# Nanobody design against a crAss001_48 related protein

The target was a crAss001_48 related protein from Burkholderia.

Target sequence: MTVANRPDYQQRVIDEREQLAERLVSLERFVASQKFMELHRCDRFLLSAQLGAMKQYEQLLQERIWRFE

Starting nanobody, numbered sequentially: EVQLVESGGGLVQPGGSLRLSCAASGRTFSIGAMAWFRQAPGQEREFVAGITLSGRRILYADSVRGRFTNSRDNSKNTLYLQMNSLRAEDTAVYYCAAADSAVVRLIVEPSNIDYWGQGTLVTVSS

Here is the predicted structure of the unmutated complex.
């Protein structure tokens, strides 16, 4: 129960991080799968780079959330 | 550093109720998802309930659904477990747990927990 105690923008950042983390779990599982290894090497490169960018974004969102306190 | 301190355990009759509390301290605003686990003698820790930082996702083990209510008060950095209609099989040490992950479905597995409390004993006995 966090919504009533925060400015709306802070709640949106918390929600964004939670949604991003769900997508990260899904992508990490896919990148670790046999189906991923069957993709064209260019697609494998791009998806791995996408995973890296998403991890950096999640880390920044976590640091922003730390600053709300 | 994150520290988790459980309280509220005790002896209760079948059909009774207890409310467990878990006070989180340290960098508590950085804790992603939190959960309750329990461990009966001779058994492995089992997931009971989990909740995200936002409170928008809450999960329960099938064995407690409808009887237990998991909630959190982020202004007090406190996690609660309201246990109603208690049964003998609910007897266990109850642990507060937290993970850096924001994904509550991952923390059903003990191996994904980053921080554990020391536990509080709940005994359901007639």
């Amino acid at each position: 129960m966090t919504v009533a105690n925060r400015p709306d923008y802070q709640q949106r950042v918390i929600d964004e991080r939670e949604q991003l983390a769900e997508r990260l779990v899904s992508l990490e599982r896919f990148v670790a799968s046999q189906k991923f290894m069957e993709l064209h090497r260019c697609d494998r490169f791009l998806l791995s780079a996408q995973l890296g960018a998403m991890k950096q974004y999640e880390q920044l969102l976590q640091e922003r959330i730390w600053r709300f306190e | 550093e994150v520290q988790l301190v459980e309280s509220g355990g005790g002896l209760v009759q079948p059909g009774g109720s207890l409310r467990l509390s878990c006070a989180a301290s340290g960098r508590t605003f950085s804790i992603g998802a939190m959960a309750w686990f329990r461990q009966a003698p001779g058994q492995e820790r089992e997931f009971v309930a989990g909740i995200t930082l936002s409170g928008r996702r809450i999960l329960y083990a099938d064995s407690v659904r409808g009887r237990f209510t998991n909630s959190r008060d982020n202004s007090k950095n406190t996690l609660y477990l309201q246990m109603n209609s208690l049964r003998a099989e609910d007897t266990a040490v109850y642990y507060c747990a937290a993970a850096d992950s924001a994904v509550v479905r991952l923390i059903v597995e003990p191996s994904n927990i980053d921080y554990w409390g020391q536990g509080t004993l709940v005994t359901v006995s007639s």

All structures and binding effects described here were computed, not measured.

## 1. R56W

The first candidate replaced the binder's R56, a CDR2 residue resting against target D15, with tryptophan. The modelled interface deteriorated. No reliable pose emerged, perhaps because a bulky neutral ring suits an acidic neighbour less well than arginine does.

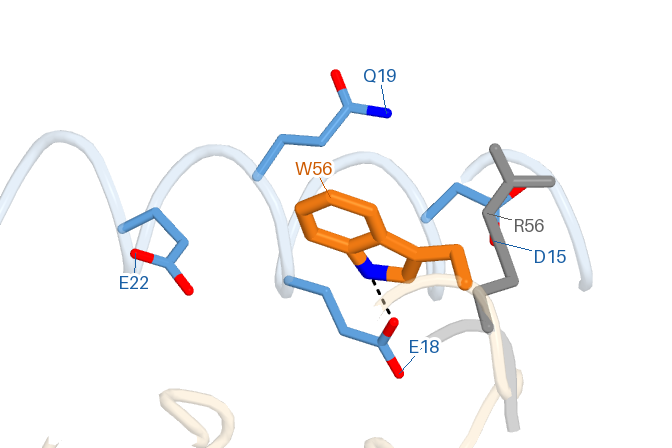
R56W near target D15 and E18, with the old side chain gray, the new one orange and target residues blue. Here and below, any dashes link polar atoms that lie close in one sampled model; the discussion ignores those that don't recur across predictions.

## 2. S30R, L53W

Binder S30 in CDR1 touched target W66, and L53 in CDR2 touched target I14. Enlarging both made the modelled interface deteriorate. The binder could not be placed confidently, and either mutation might have crowded the surface.

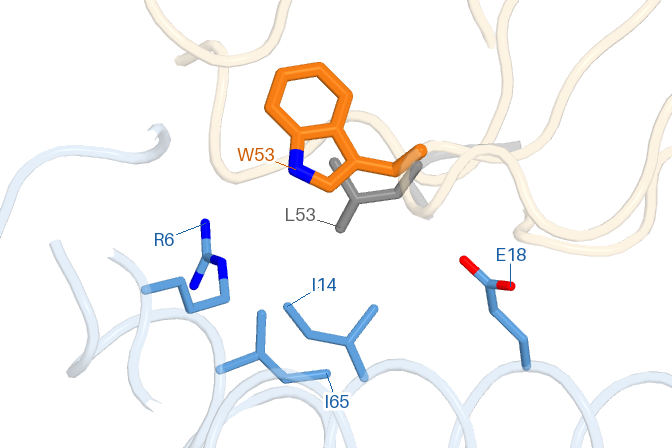
L53W beside target I14 and I65.

## 3. S30V, R56I, A102K

Here binder S30 and R56 lost their polar groups beside target W66 and D15, while A102, lying against target R17 and E18 in CDR3, became lysine. Again the modelled interface deteriorated. Without a dependable pose, no single mutation could be blamed.

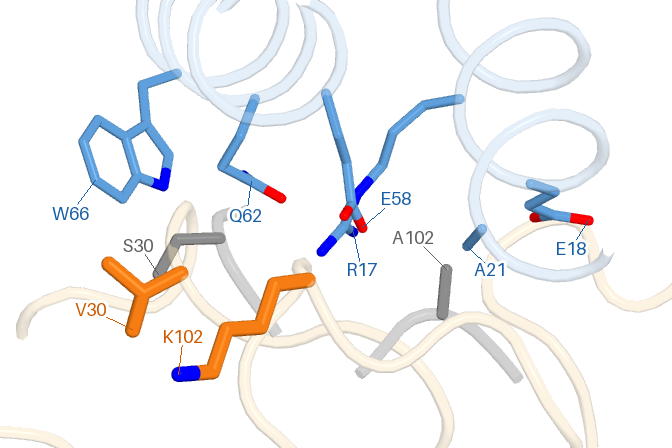
A102K and S30V overlaid on the incumbent's pose, near target R17, E18 and W66.

## 4. I31N

The binder's I31, in CDR1, had no steady partner. With asparagine there, the modelled interface improved, and this candidate became the incumbent. N31 hydrogen-bonded to target W66 and, through its backbone, to R17, suggesting that the site rewards a small polar group. Binder V103 and L106 left target V25, while R105 no longer approached the like-charged target R29.

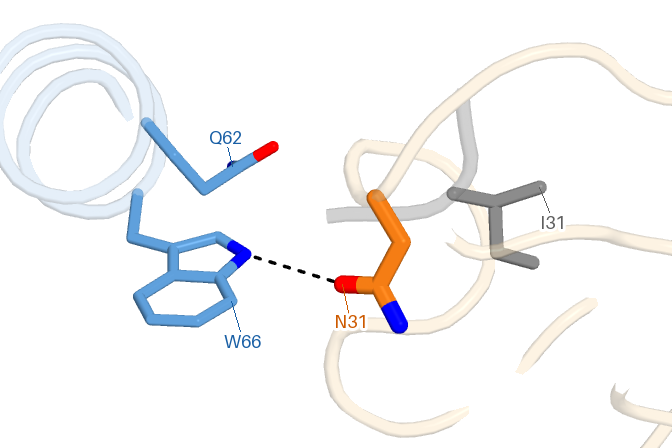
I31N with target Q62 and W66.

## 5. A102V, P110E, N112G

Among these CDR3 positions, only A102 consistently touched the target, at R17 and E18. The modelled interface deteriorated sharply, leaving no credible pose. Valine may have been too large, or the other mutations may have reshaped the loop.

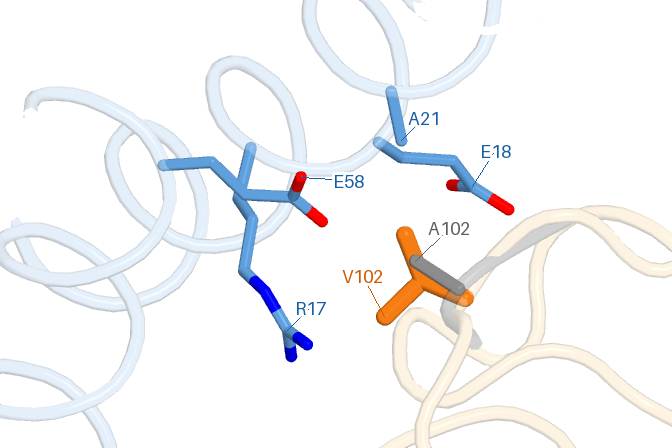
A102V near target R17, E18 and A21.

## 6. S54T, R56Q

Binder S54 hydrogen-bonded to target E18 through side chain and backbone, and in the incumbent R56 formed a salt bridge with target D15. Mutating both brought a large deterioration in the modelled interface. The pose was uncertain, but glutamine cannot supply the bridge's positive charge, and threonine's methyl group may have intruded.

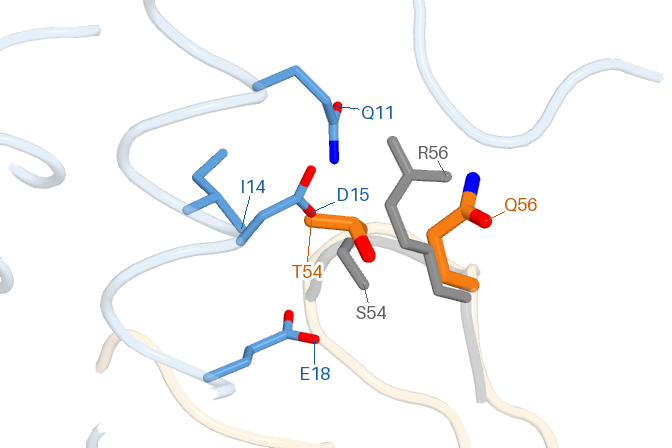
S54T and R56Q overlaid on the incumbent's pose, near target D15 and E18.

## 7. T28Y, F29T, R56K

Neither binder T28 nor F29, both in CDR1, had steady contacts in the incumbent, whereas R56 paired with target D15. The modelled interface was essentially unchanged, so the incumbent stayed. Y28 reached target W66, T29 found no partner, and K56 kept the salt bridge. Added binder contacts with target E18 and V25 brought no net gain.

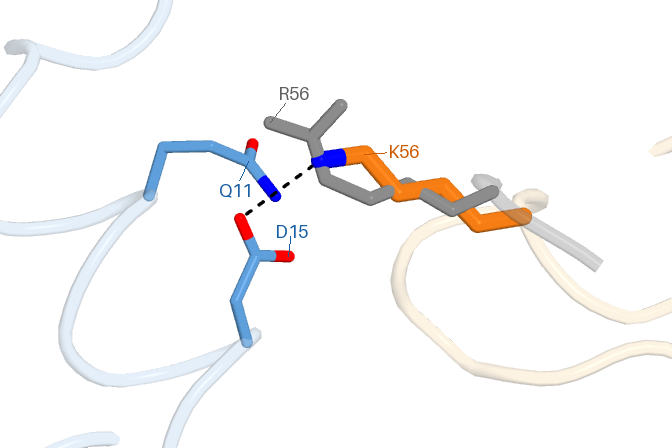
R56K beside target Q11 and D15.

## 8. S54Y, A102V

Binder S54 bonded to target E18, and A102 nestled against target R17 and E18. Once both were enlarged, the modelled interface deteriorated badly. No trustworthy pose was found, and space around E18 may be tight.

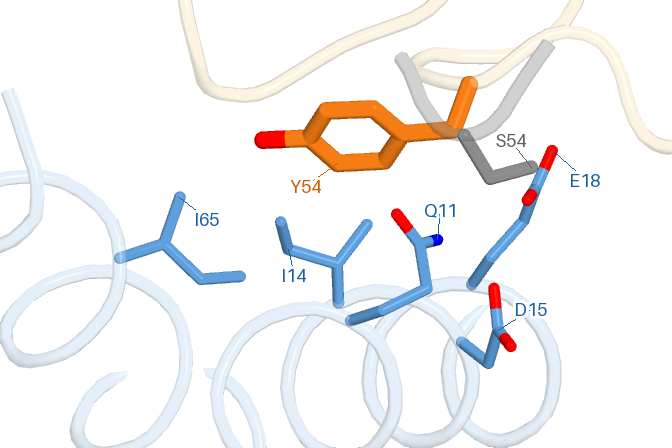
S54Y near target I14, D15 and E18.

## 9. T52R

Arginine replaced the binder's T52, a CDR2 residue touching target E18. A severe deterioration of the modelled interface followed, with no settled pose. The charges were complementary, so the likelier problem was fitting a long side chain into threonine's space.

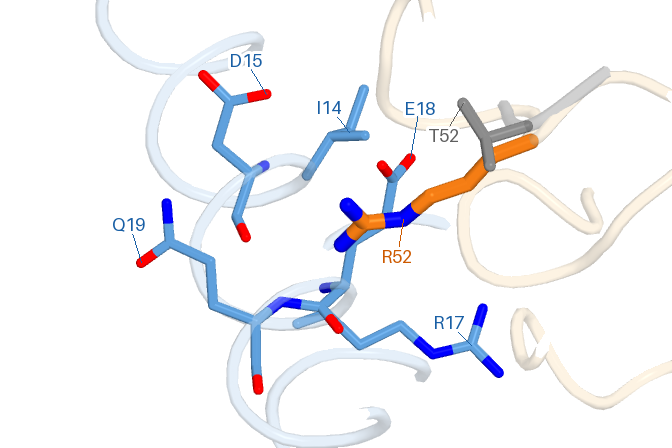
T52R overlaid on the incumbent's pose, near target R17 and E18.

## 10. L53W

This candidate changed only binder L53, which leaned on target I14. The modelled interface deteriorated and its pose became doubtful. Tryptophan is also hydrophobic, so its size or shape probably mattered.

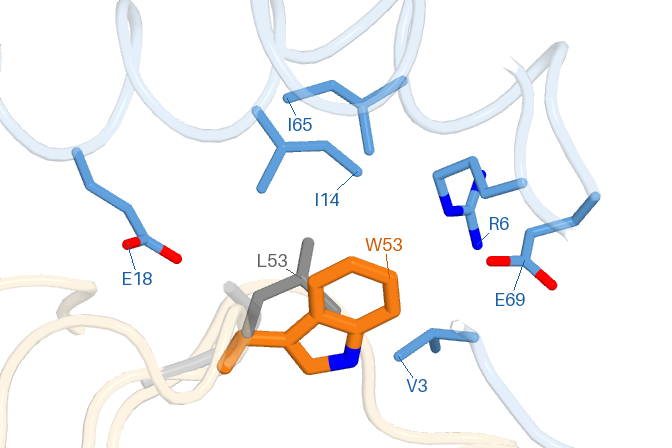
L53W among target R6, I14 and I65.

## 11. R57W, D100E, V103G

Binder R57 in CDR2 formed a salt bridge with target E22. In CDR3, the D100 backbone bonded to target R17, and V103 covered target A21 and E22. With all three mutated, the modelled interface deteriorated greatly. No convincing pose remained, plausibly reflecting lost charge and packing around E22.

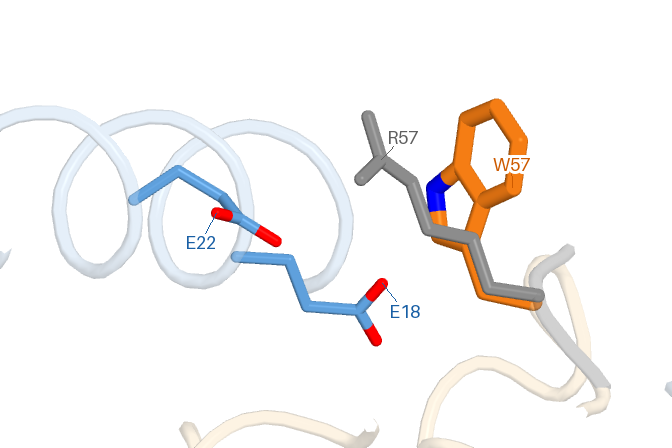
R57W overlaid on the incumbent's pose, near target E18 and E22.

## 12. R57K, D100F

Binder R57, paired with target E22, became lysine, and D100, backbone-bonded to target R17, became phenylalanine. The modelled interface improved, giving a new incumbent. Both interactions survived, while binder T52 gained a hydrogen bond to target E18 and A102 lost contact with it. A backbone bond can tolerate a different side chain, but neither mutation could be credited separately.

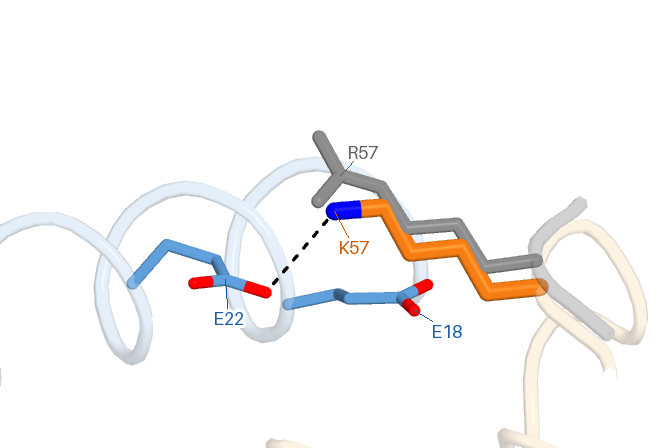
R57K with target E18 and E22.

## 13. F29T

The binder's F29, which lacked a steady target contact, was mutated alone. The modelled interface deteriorated. T29 had no partner either, but the hydrogen bonds from binder N31 to target W66 and from T52 to target E18 vanished, despite new packing on target I65 and E18. Phenylalanine may have supported the loop in this background.

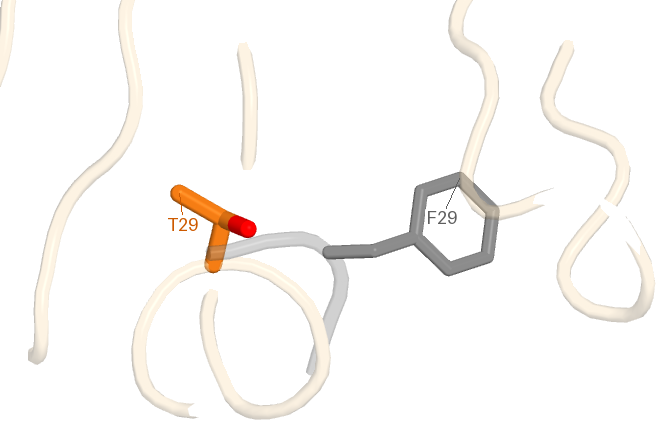
F29T, with no target residue close enough to draw.

## 14. N31I, R105E

This candidate reverted binder N31, bonded to target R17 and W66, and reversed the charge of R105, the CDR3 partner of target E22. The result was a marked deterioration in the modelled interface. Neither new residue held a steady contact, and extra packing on target E18 and V25 did not compensate. Both the lost bonds and repulsion from E22 could have contributed.

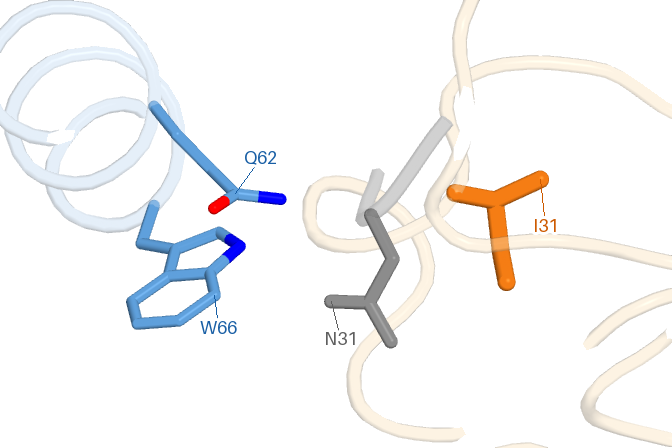
N31I near target Q62 and W66.

## 15. L53F, R56Y

Aromatic rings replaced binder L53, against target I14, and R56, bridged to target D15. The modelled interface deteriorated steeply, with no reliable placement. This was consistent with the earlier results for bulk at 53 and lost charge at 56.

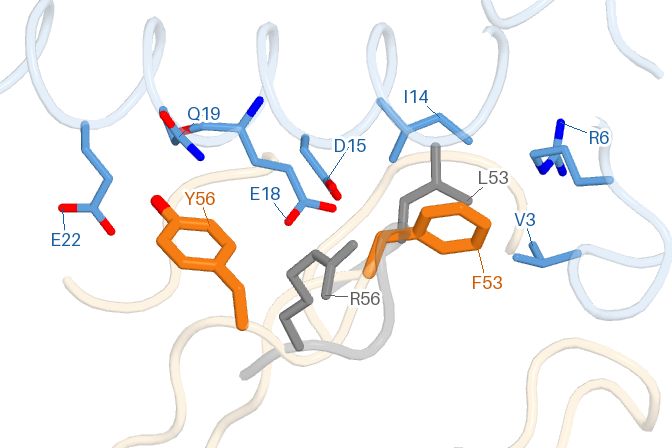
L53F and R56Y near target I14, D15 and E18.

## 16. T28Y, F29T, R56K

The mutations of candidate 7 were applied to the incumbent carrying K57 and F100. Binder T28 and F29 had no steady partners, and R56 paired with target D15. This time the modelled interface improved, and the mutations were kept.

Y28 lay against target W66, the backbones of binder Y28, T29 and S30 bonded to target E69, and K56 preserved the salt bridge. Binder R27 left target W66, and N31 lost its backbone bond to target R17. CDR1 had apparently repositioned, and the contrast with candidates 7 and 13 suggests that these mutations depended on their context.

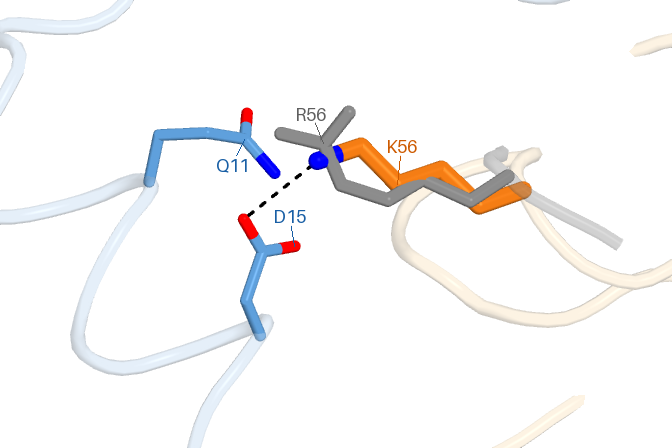
R56K with target Q11 and D15.

## The resulting design and the target's preferences

The last candidate was the best overall, carrying T28Y, F29T, I31N, R56K, R57K and D100F. Its modelled interface was greatly improved over the start, although predicted with only moderate confidence.

Final sequence: EVQLVESGGGLVQPGGSLRLSCAASGRYTSNGAMAWFRQAPGQEREFVAGITLSGKKILYADSVRGRFTNSRDNSKNTLYLQMNSLRAEDTAVYYCAAAFSAVVRLIVEPSNIDYWGQGTLVTVSS

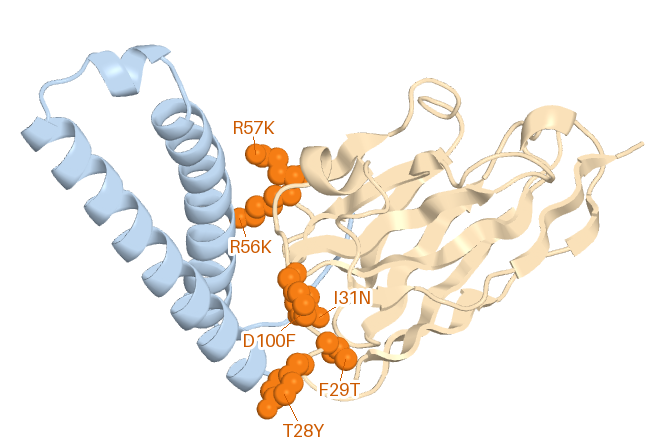
The final complex, with the target pale blue, the binder pale orange and mutated side chains as orange spheres.

The predictions favored positive charge facing the target's acidic helix, with lysine or arginine at binder 56 for D15 and arginine at 105 for E22. Binder K57 was retained, although its salt bridge was absent from the final model. Target E18 suited the small hydroxyl-bearing T52 and S54, while the compact, nonpolar L53, A102 and V103 covered the helix from target I14 to V25.

Around target W66, the predictions favored asparagine at binder 31, with aromatic Y28 and F100 alongside and the CDR1 backbone bonding to target E69. They disfavored larger residues at binder 52 and 53, neutral residues at 56, and threonine at 29 on its own. Enlarging 54 or 102 and making 105 acidic also appeared best avoided, though those changes were tested only in combinations.